The target was BamE, a subunit of the machinery that assembles outer membrane proteins in Escherichia coli. Its site was a largely hydrophobic stretch of strands and neighbouring loops, bordered by charged side chains.

Target sequence: CSTLERVVYRPDINQGNYLTANDVSKIRVGMTQQQVAYALGTPLMSDPFGTNTWFYVFRQQPGHEGVTQQTLTLTFNSSGVLTNIDNKPALSGN

Starting minibinder, 66 residues in three helices: SDEEEAKVREMFEDAYERIKREEDPHLLVYAFEDFVEHIAKTRGEANPRAVALAERYLDELKALAQ

Modelled complex:
């Protein structure tokens, strides 16, 4: 009986690399940087040139066949409000 | 312009060290690639040398990640 209760999942402690399409689908233009960071965590990289652009990558590993990736580029205005969402398949490597 | 090149170098050095620490190196390569695309659009006319430098660093990260 108690074994079935453990199948009811608790989140593990991994962060960042296990973002899902569901997590990304919650991001909307008009969100603040704080709201985005709450939903997705700290961005993998950010633009150092004084613009508010954050870069995320979402890693999926379906069945050990290979890694499926999407990239997400978020642009915020000077008030820290999300104005553009660019979500695309990761570019194929050279 | 020299300061922008230094910032590109700092991002590369950070990514290089993170790849060596056994994080999933492809995630960092993809993020750096999006950064390069971004600055090509936003700074390509103003600072083409910084963009070219970033493109060369991207190639180095790809090689390291393989």
């Amino acid at each position: 009986c108690s074994t079935l209760e453990r199948v009811v999942y608790r989140p593990d402690i991994n962060q960042g690399n296990y973002l899902t399409a569901n997590d990304v689908s919650k991001i909307r233009v008009g969100m603040t940087q704080q709201q985005v960071a709450y939903a997705l965590g700290t961005p993998l990289m950010s633009d150092p040139f004084g613009t508010n652009t954050w870069f995320y990558v979402f890693r999926q590993q379906p069945g050990h066949e290979g890694v499926t990736q999407q990239t997400l580029t978020l642009t915020f205005n000077s008030s820290g409000v999300l104005t553009n969402i660019d979500n695309k398949p990761a570019l194929s490597g050279n | 312009s020299d300061e922008e090149e230094a910032k590109v170098r700092e991002m590369f050095e950070d990514a290089y060290e993170r790849i060596k620490r056994e994080e999933d190196p492809h995630l960092l390569v993809y993020a750096f690639e999006d950064f390069v695309e971004h600055i090509a659009k936003t700074r390509g006319e103003a600072n083409p040398r910084a963009v070219a430098l970033a493109e060369r660093y991207l190639d180095e990260l790809k090689a390291l990640a393989q």

Nothing was measured at the bench: all structures and effects were computed predictions.

Round 1 applied A31L, D34A, F35V and D59E to the start, the initial baseline, and was predicted to diminish binding. Binder Ala31 had rested against target Leu44 and Met45; leucine also reached Phe55 and Val57, and the pose shifted. Binder residue 34 lost its salt bridge to target Lys88. Crowding at 31 was plausible but not isolated.

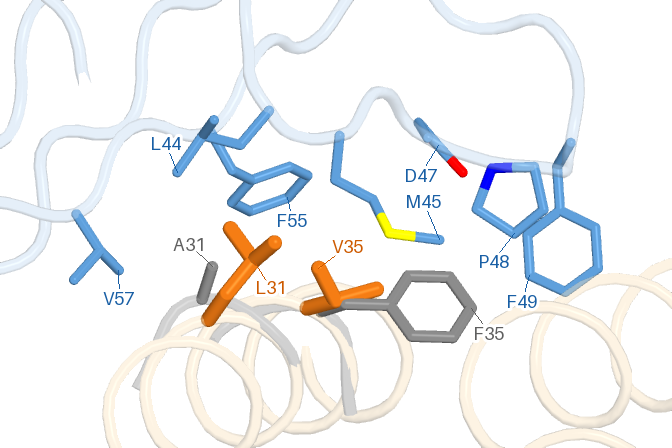
A31L and F35V, with old side chains gray, new ones orange and target residues, including Leu44, Met45 and Phe55, blue. In every panel, a dashed line is a polar contact in that particular model; the text counts only contacts that most of the models share.

Round 2 combined K7W, R18L, A31M and E37Q, giving a poorer predicted binder. Binder Arg18's hydrogen bond to the target Leu44 backbone disappeared, as did binder Glu37's salt bridge to target Lys88. A larger residue 31 again accompanied a displaced pose.

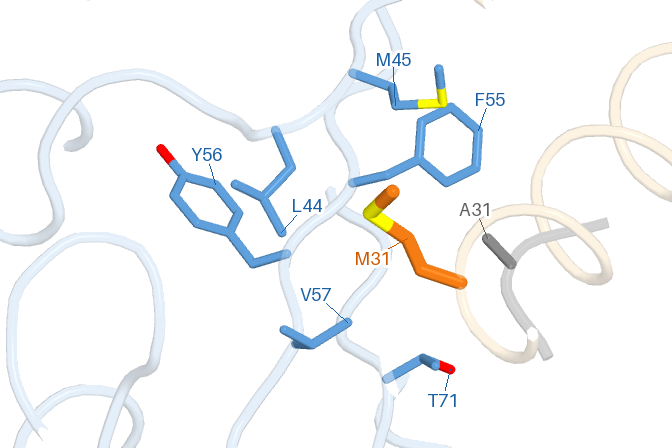
A31M beside target Leu44, Met45, Phe55 and Val57.

Round 3 made A31E alone, and the predicted effect was strongly negative. The binder could not be placed reliably. Alanine's methyl group had suited target Leu44 and Met45, where a longer, charged side chain was probably costly to bury.

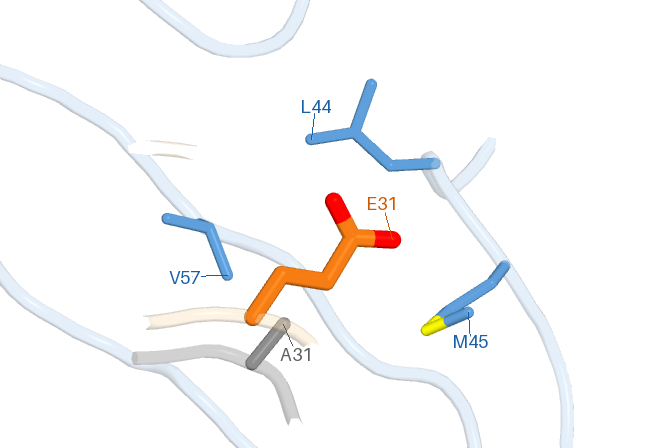
A31E beside target Leu44, Met45 and Val57.

In round 4, L27Y, F32N, E37D and H38I were predicted to diminish binding greatly, leaving no trustworthy pose. In the baseline, binder Phe32 touched target Met45, and binder His38 hydrogen-bonded to target Asp47. Reversing the polarity of both may have hurt, although no single change could be blamed.

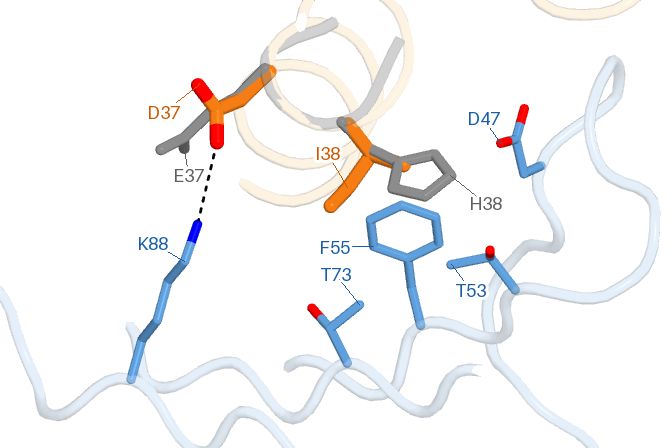
H38I and E37D near target Asp47, Phe55 and Lys88, with the old binder laid onto the new pose.

Round 5, with A31V, E33D and H38R, yielded a poorer predicted binder. Its placement was too uncertain to read contacts. Branched valine may have crowded target Leu44 and Met45, or arginine may have fitted poorly where histidine had met target Asp47, Thr53 and Phe55.

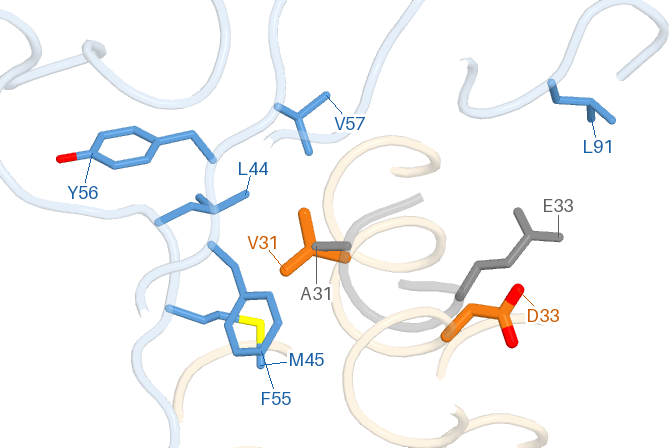
A31V and E33D with target Leu44, Met45 and Leu91.

Round 6 tested Y30A, which left predicted binding about level. The tyrosine had covered target Val57, Gln69 and Ala90, while alanine kept only Val57. The ring seemed dispensable here, but the baseline stood.

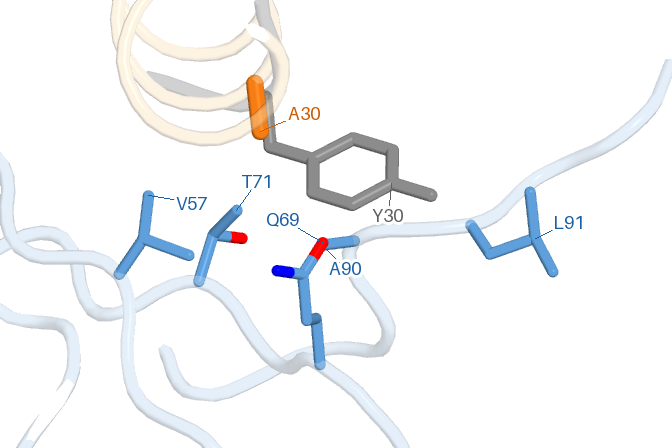
Y30A near target Val57, Gln69 and Ala90.

In round 7, D34E was predicted to boost binding and became the baseline. Glutamate preserved the contact with target Phe55, the hydrogen bond to Thr71 and the salt bridge to Lys88. It also touched target Leu91, so the extra methylene may have improved the fit.

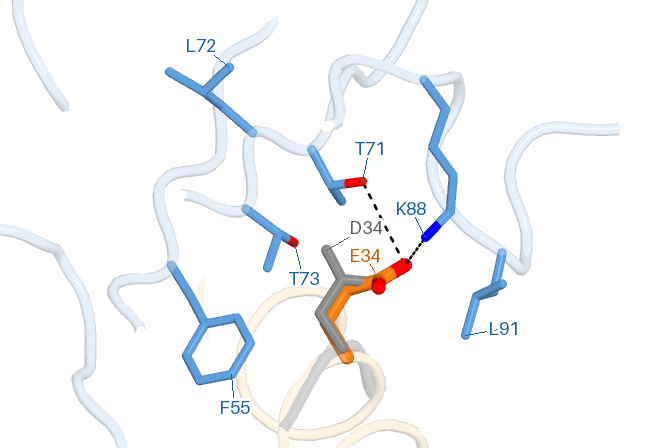
D34E among target Phe55, Thr71, Lys88 and Leu91.

Round 8 made E34A, with a neutral predicted effect, and was not kept. Alanine retained only target Phe55, giving up both polar links. These were apparently not essential, perhaps because they barely repaid the cost of drawing a carboxylate out of water.

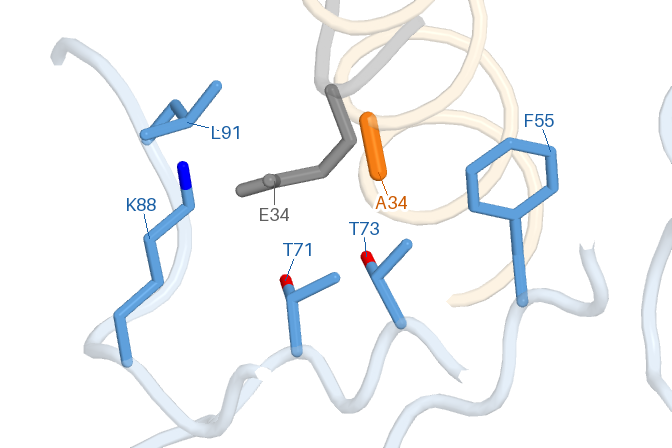
E34A facing target Phe55, Thr71 and Lys88.

Round 9 grouped E23D, E33D, E34A and F35V; predicted binding hardly moved, and the baseline stayed. Binder residue 33 let go of target Leu91 and Ser92, while residue 35 traded target Pro48 and Phe49 for Met45. Opposing effects could have cancelled.

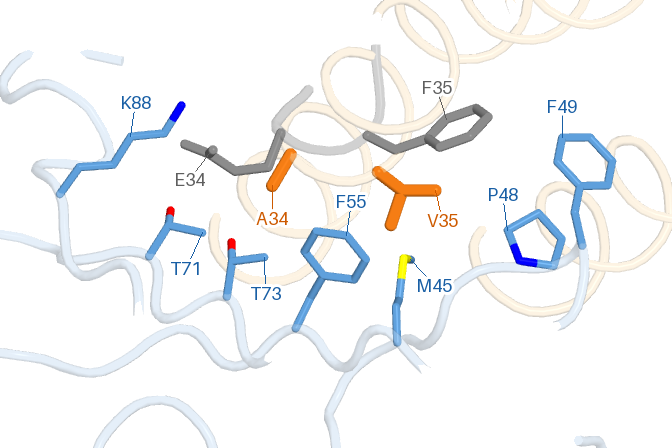
E34A and F35V with target Met45, Phe49, Phe55 and Thr71.

Round 10 brought R18L, Y30H and A31L, a far poorer predicted binder. The hydrogen bond to the target Leu44 backbone vanished, and binder His30 held only target Ala90. Binder Leu31 again extended to target Phe55 and Val57 in a shifted pose, consistent with bulk prying the helix from its seat.

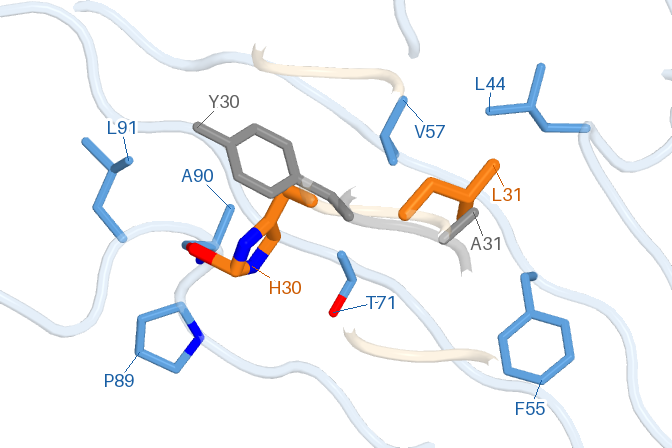
Y30H and A31L near target Leu44, Phe55, Val57 and Ala90.

Round 11 isolated F35V, and its predicted effect was negative. Valine kept target Pro48 and Phe55 and gained Met45, but no longer reached Phe49. In this background, an aromatic ring spanning both target phenylalanines appeared useful.

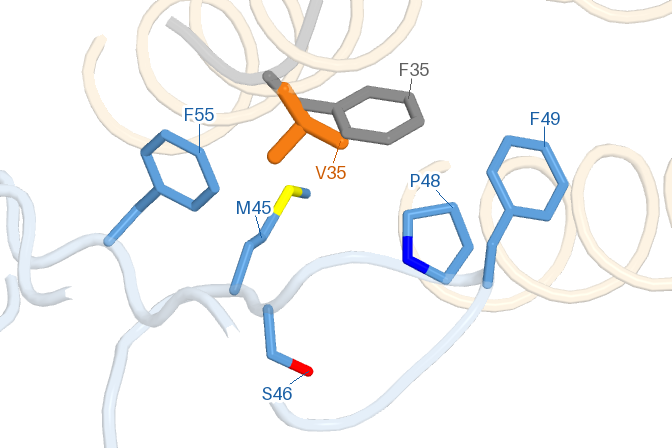
F35V among target Met45, Pro48, Phe49 and Phe55.

In round 12, L27V made little predicted difference and was set aside. Valine still touched target Val57 and added Asn17, suggesting that either aliphatic side chain could serve there.

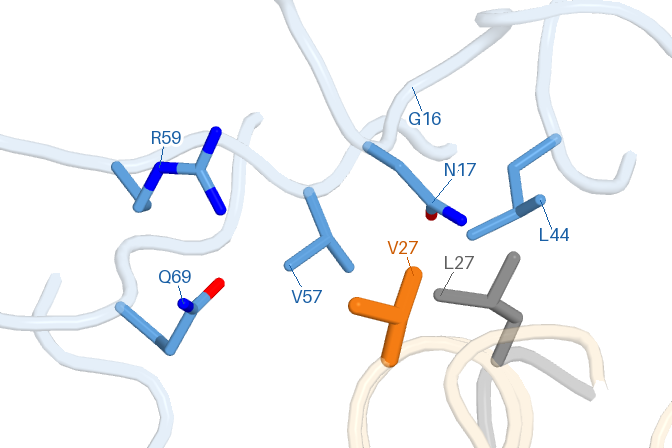
L27V near target Asn17 and Val57.

Round 13 joined V8L, E23D and E34A into a better predicted binder, the new baseline. Binder Leu8 stayed on target Phe49, binder Asp23 had no lasting contact, and binder Ala34 lay against target Phe55 and Thr71. Binder Glu37 regained its salt bridge to target Lys88. Since E34A alone had been neutral, the larger hydrophobic residue at 8 may have contributed, but it was not tested separately.

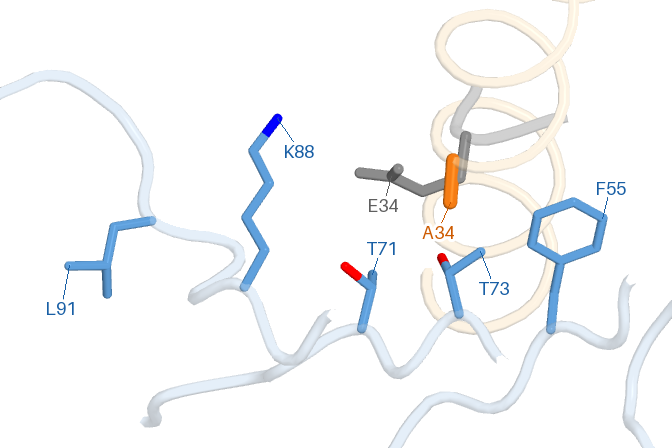
E34A with target Phe55, Thr71, Lys88 and Leu91.

Round 14 introduced E4D, E33D, E37D and A50V; the predicted effect was positive, and all were carried forward. Binder Val50 brought the third helix onto target Phe49, which binder residue 4 still touched. Binder Asp33 picked up target Leu91, while binder Asp37 contacted target Lys88 without the salt bridge. Fuller burial of Phe49 was one possible explanation.

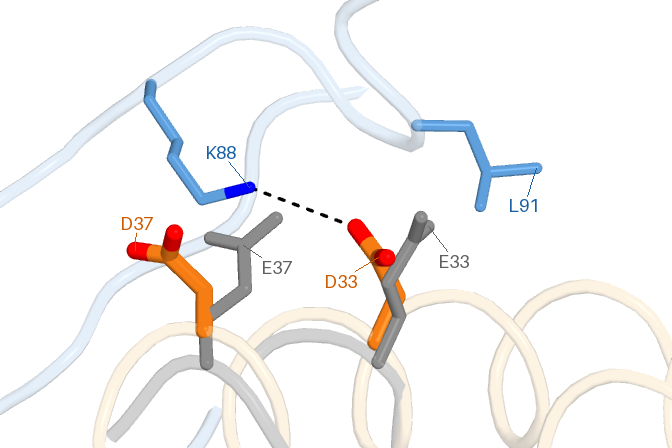
E33D and E37D beside target Lys88 and Leu91.

In round 15, Y16R and F35V were predicted to boost binding slightly, and both entered the baseline. Binder residue 16 made no stable target contact before or after. Binder Val35 exchanged target Asp47, Pro48 and Phe49 for Met45 while keeping Phe55, and binder Asp24 and Tyr30 engaged target Tyr18. Valine may have been easier to accept now that binder Val50 covered Phe49, though an indirect effect of Y16R was also possible.

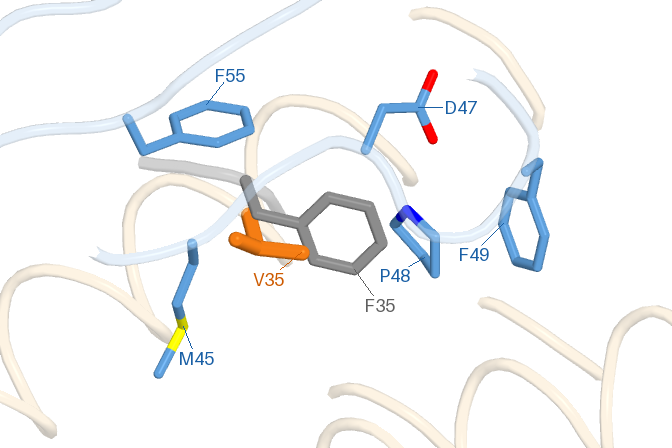
F35V with target Met45, Asp47, Pro48, Phe49 and Phe55.

Round 16 tried A34V, which was predicted to diminish binding sharply. Both residues touched target Phe55 and Thr71, so the local contacts did not explain the drop. Farther away, binder Asp24 and Leu27 lost target Tyr18. Since aspartate and glutamate had been accommodated at 34, valine's branching next to the backbone, awkward in a helix, was a likelier cause than size.

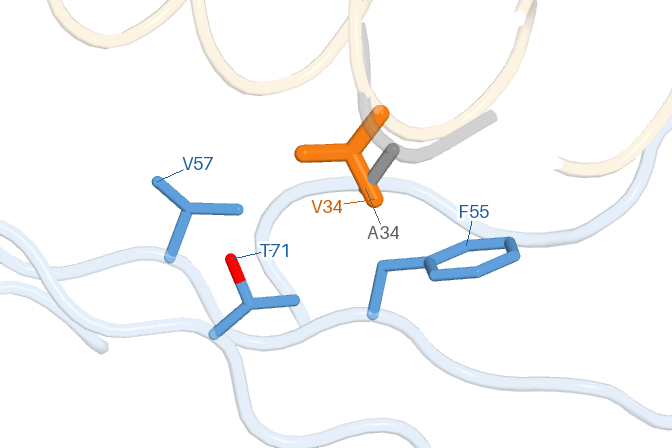
A34V facing target Phe55, Val57 and Thr71.

Round 17 made E22S, an equivalent predicted binder that was not adopted. This binder loop glutamate had only grazed target Gly16, and serine made no persistent contact, so little seemed to depend on it.

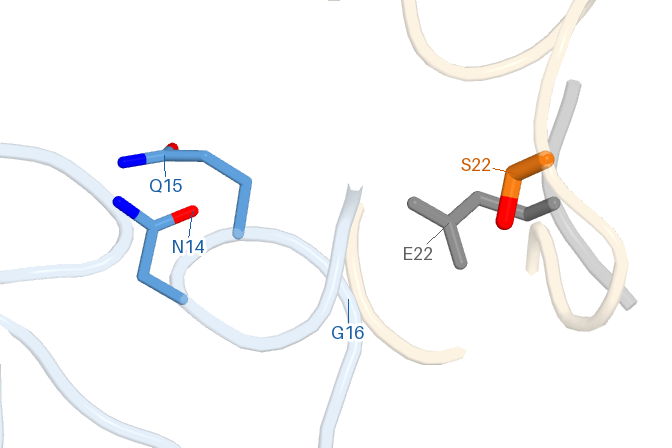
E22S near target Asn14, Gln15 and Gly16.

Round 18 combined D4Y, L27A and A31H, with a strongly negative predicted effect and no dependable pose. Binder Leu27 had contacted target Gly16, Tyr18, Leu44 and Val57, a span alanine was unlikely to fill. Histidine also added bulk at binder position 31, though the contributions could not be separated.

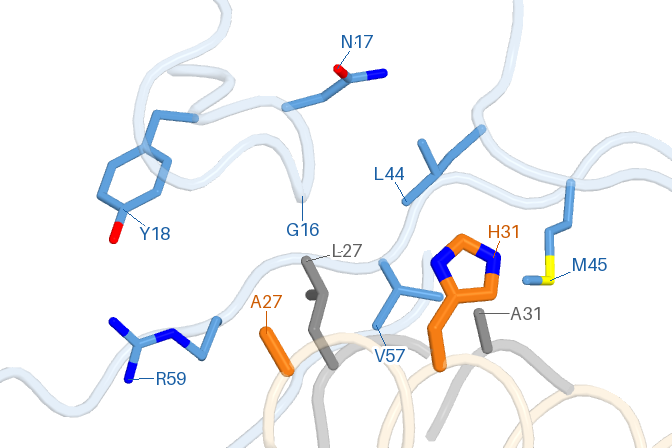
A31H and L27A with target Tyr18, Leu44, Met45 and Val57.

The best design overall was the round 15 baseline, a far better predicted binder than the start. It differed by E4D, V8L, Y16R, E23D, E33D, D34A, F35V, E37D and A50V.

Final sequence: SDEDEAKLREMFEDARERIKREDDPHLLVYAFDAVVDHIAKTRGEANPRVVALAERYLDELKALAQ

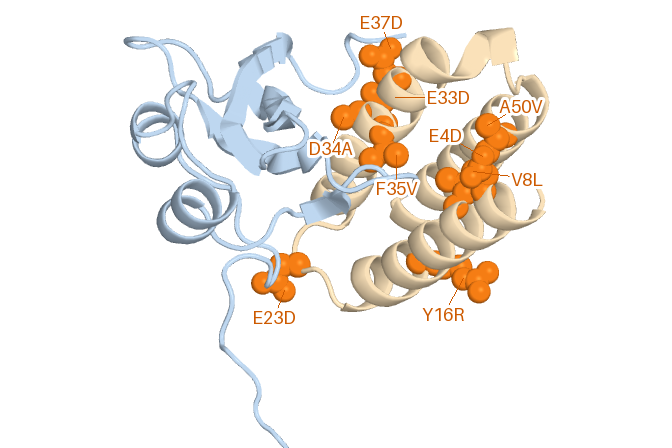
The final complex, with the target pale blue, the binder pale orange and side chains that differ from the start as orange spheres.

The predictions favored a second helix lying close against the target strands, with alanine at binder position 31 facing target Leu44 and Met45. Binder position 34, over target Phe55 and Thr71, accepted alanine or glutamate. Around these, the best design placed hydrophobic residues at 27, 32 and 35, with the choice of phenylalanine or valine at 35 depending on context, and surrounded target Phe49 with binder Asp4, Ile39, Arg43 and Val50. Its polar links ran from binder Arg18, Asp24, Asp37 and His38 to the target's Leu44 backbone, Arg59, Lys88 and Asp47, respectively, although none was tested alone. Above all, the predictions argued against valine at 34 and against enlarging residue 31, since every variant that did so was a poorer predicted binder.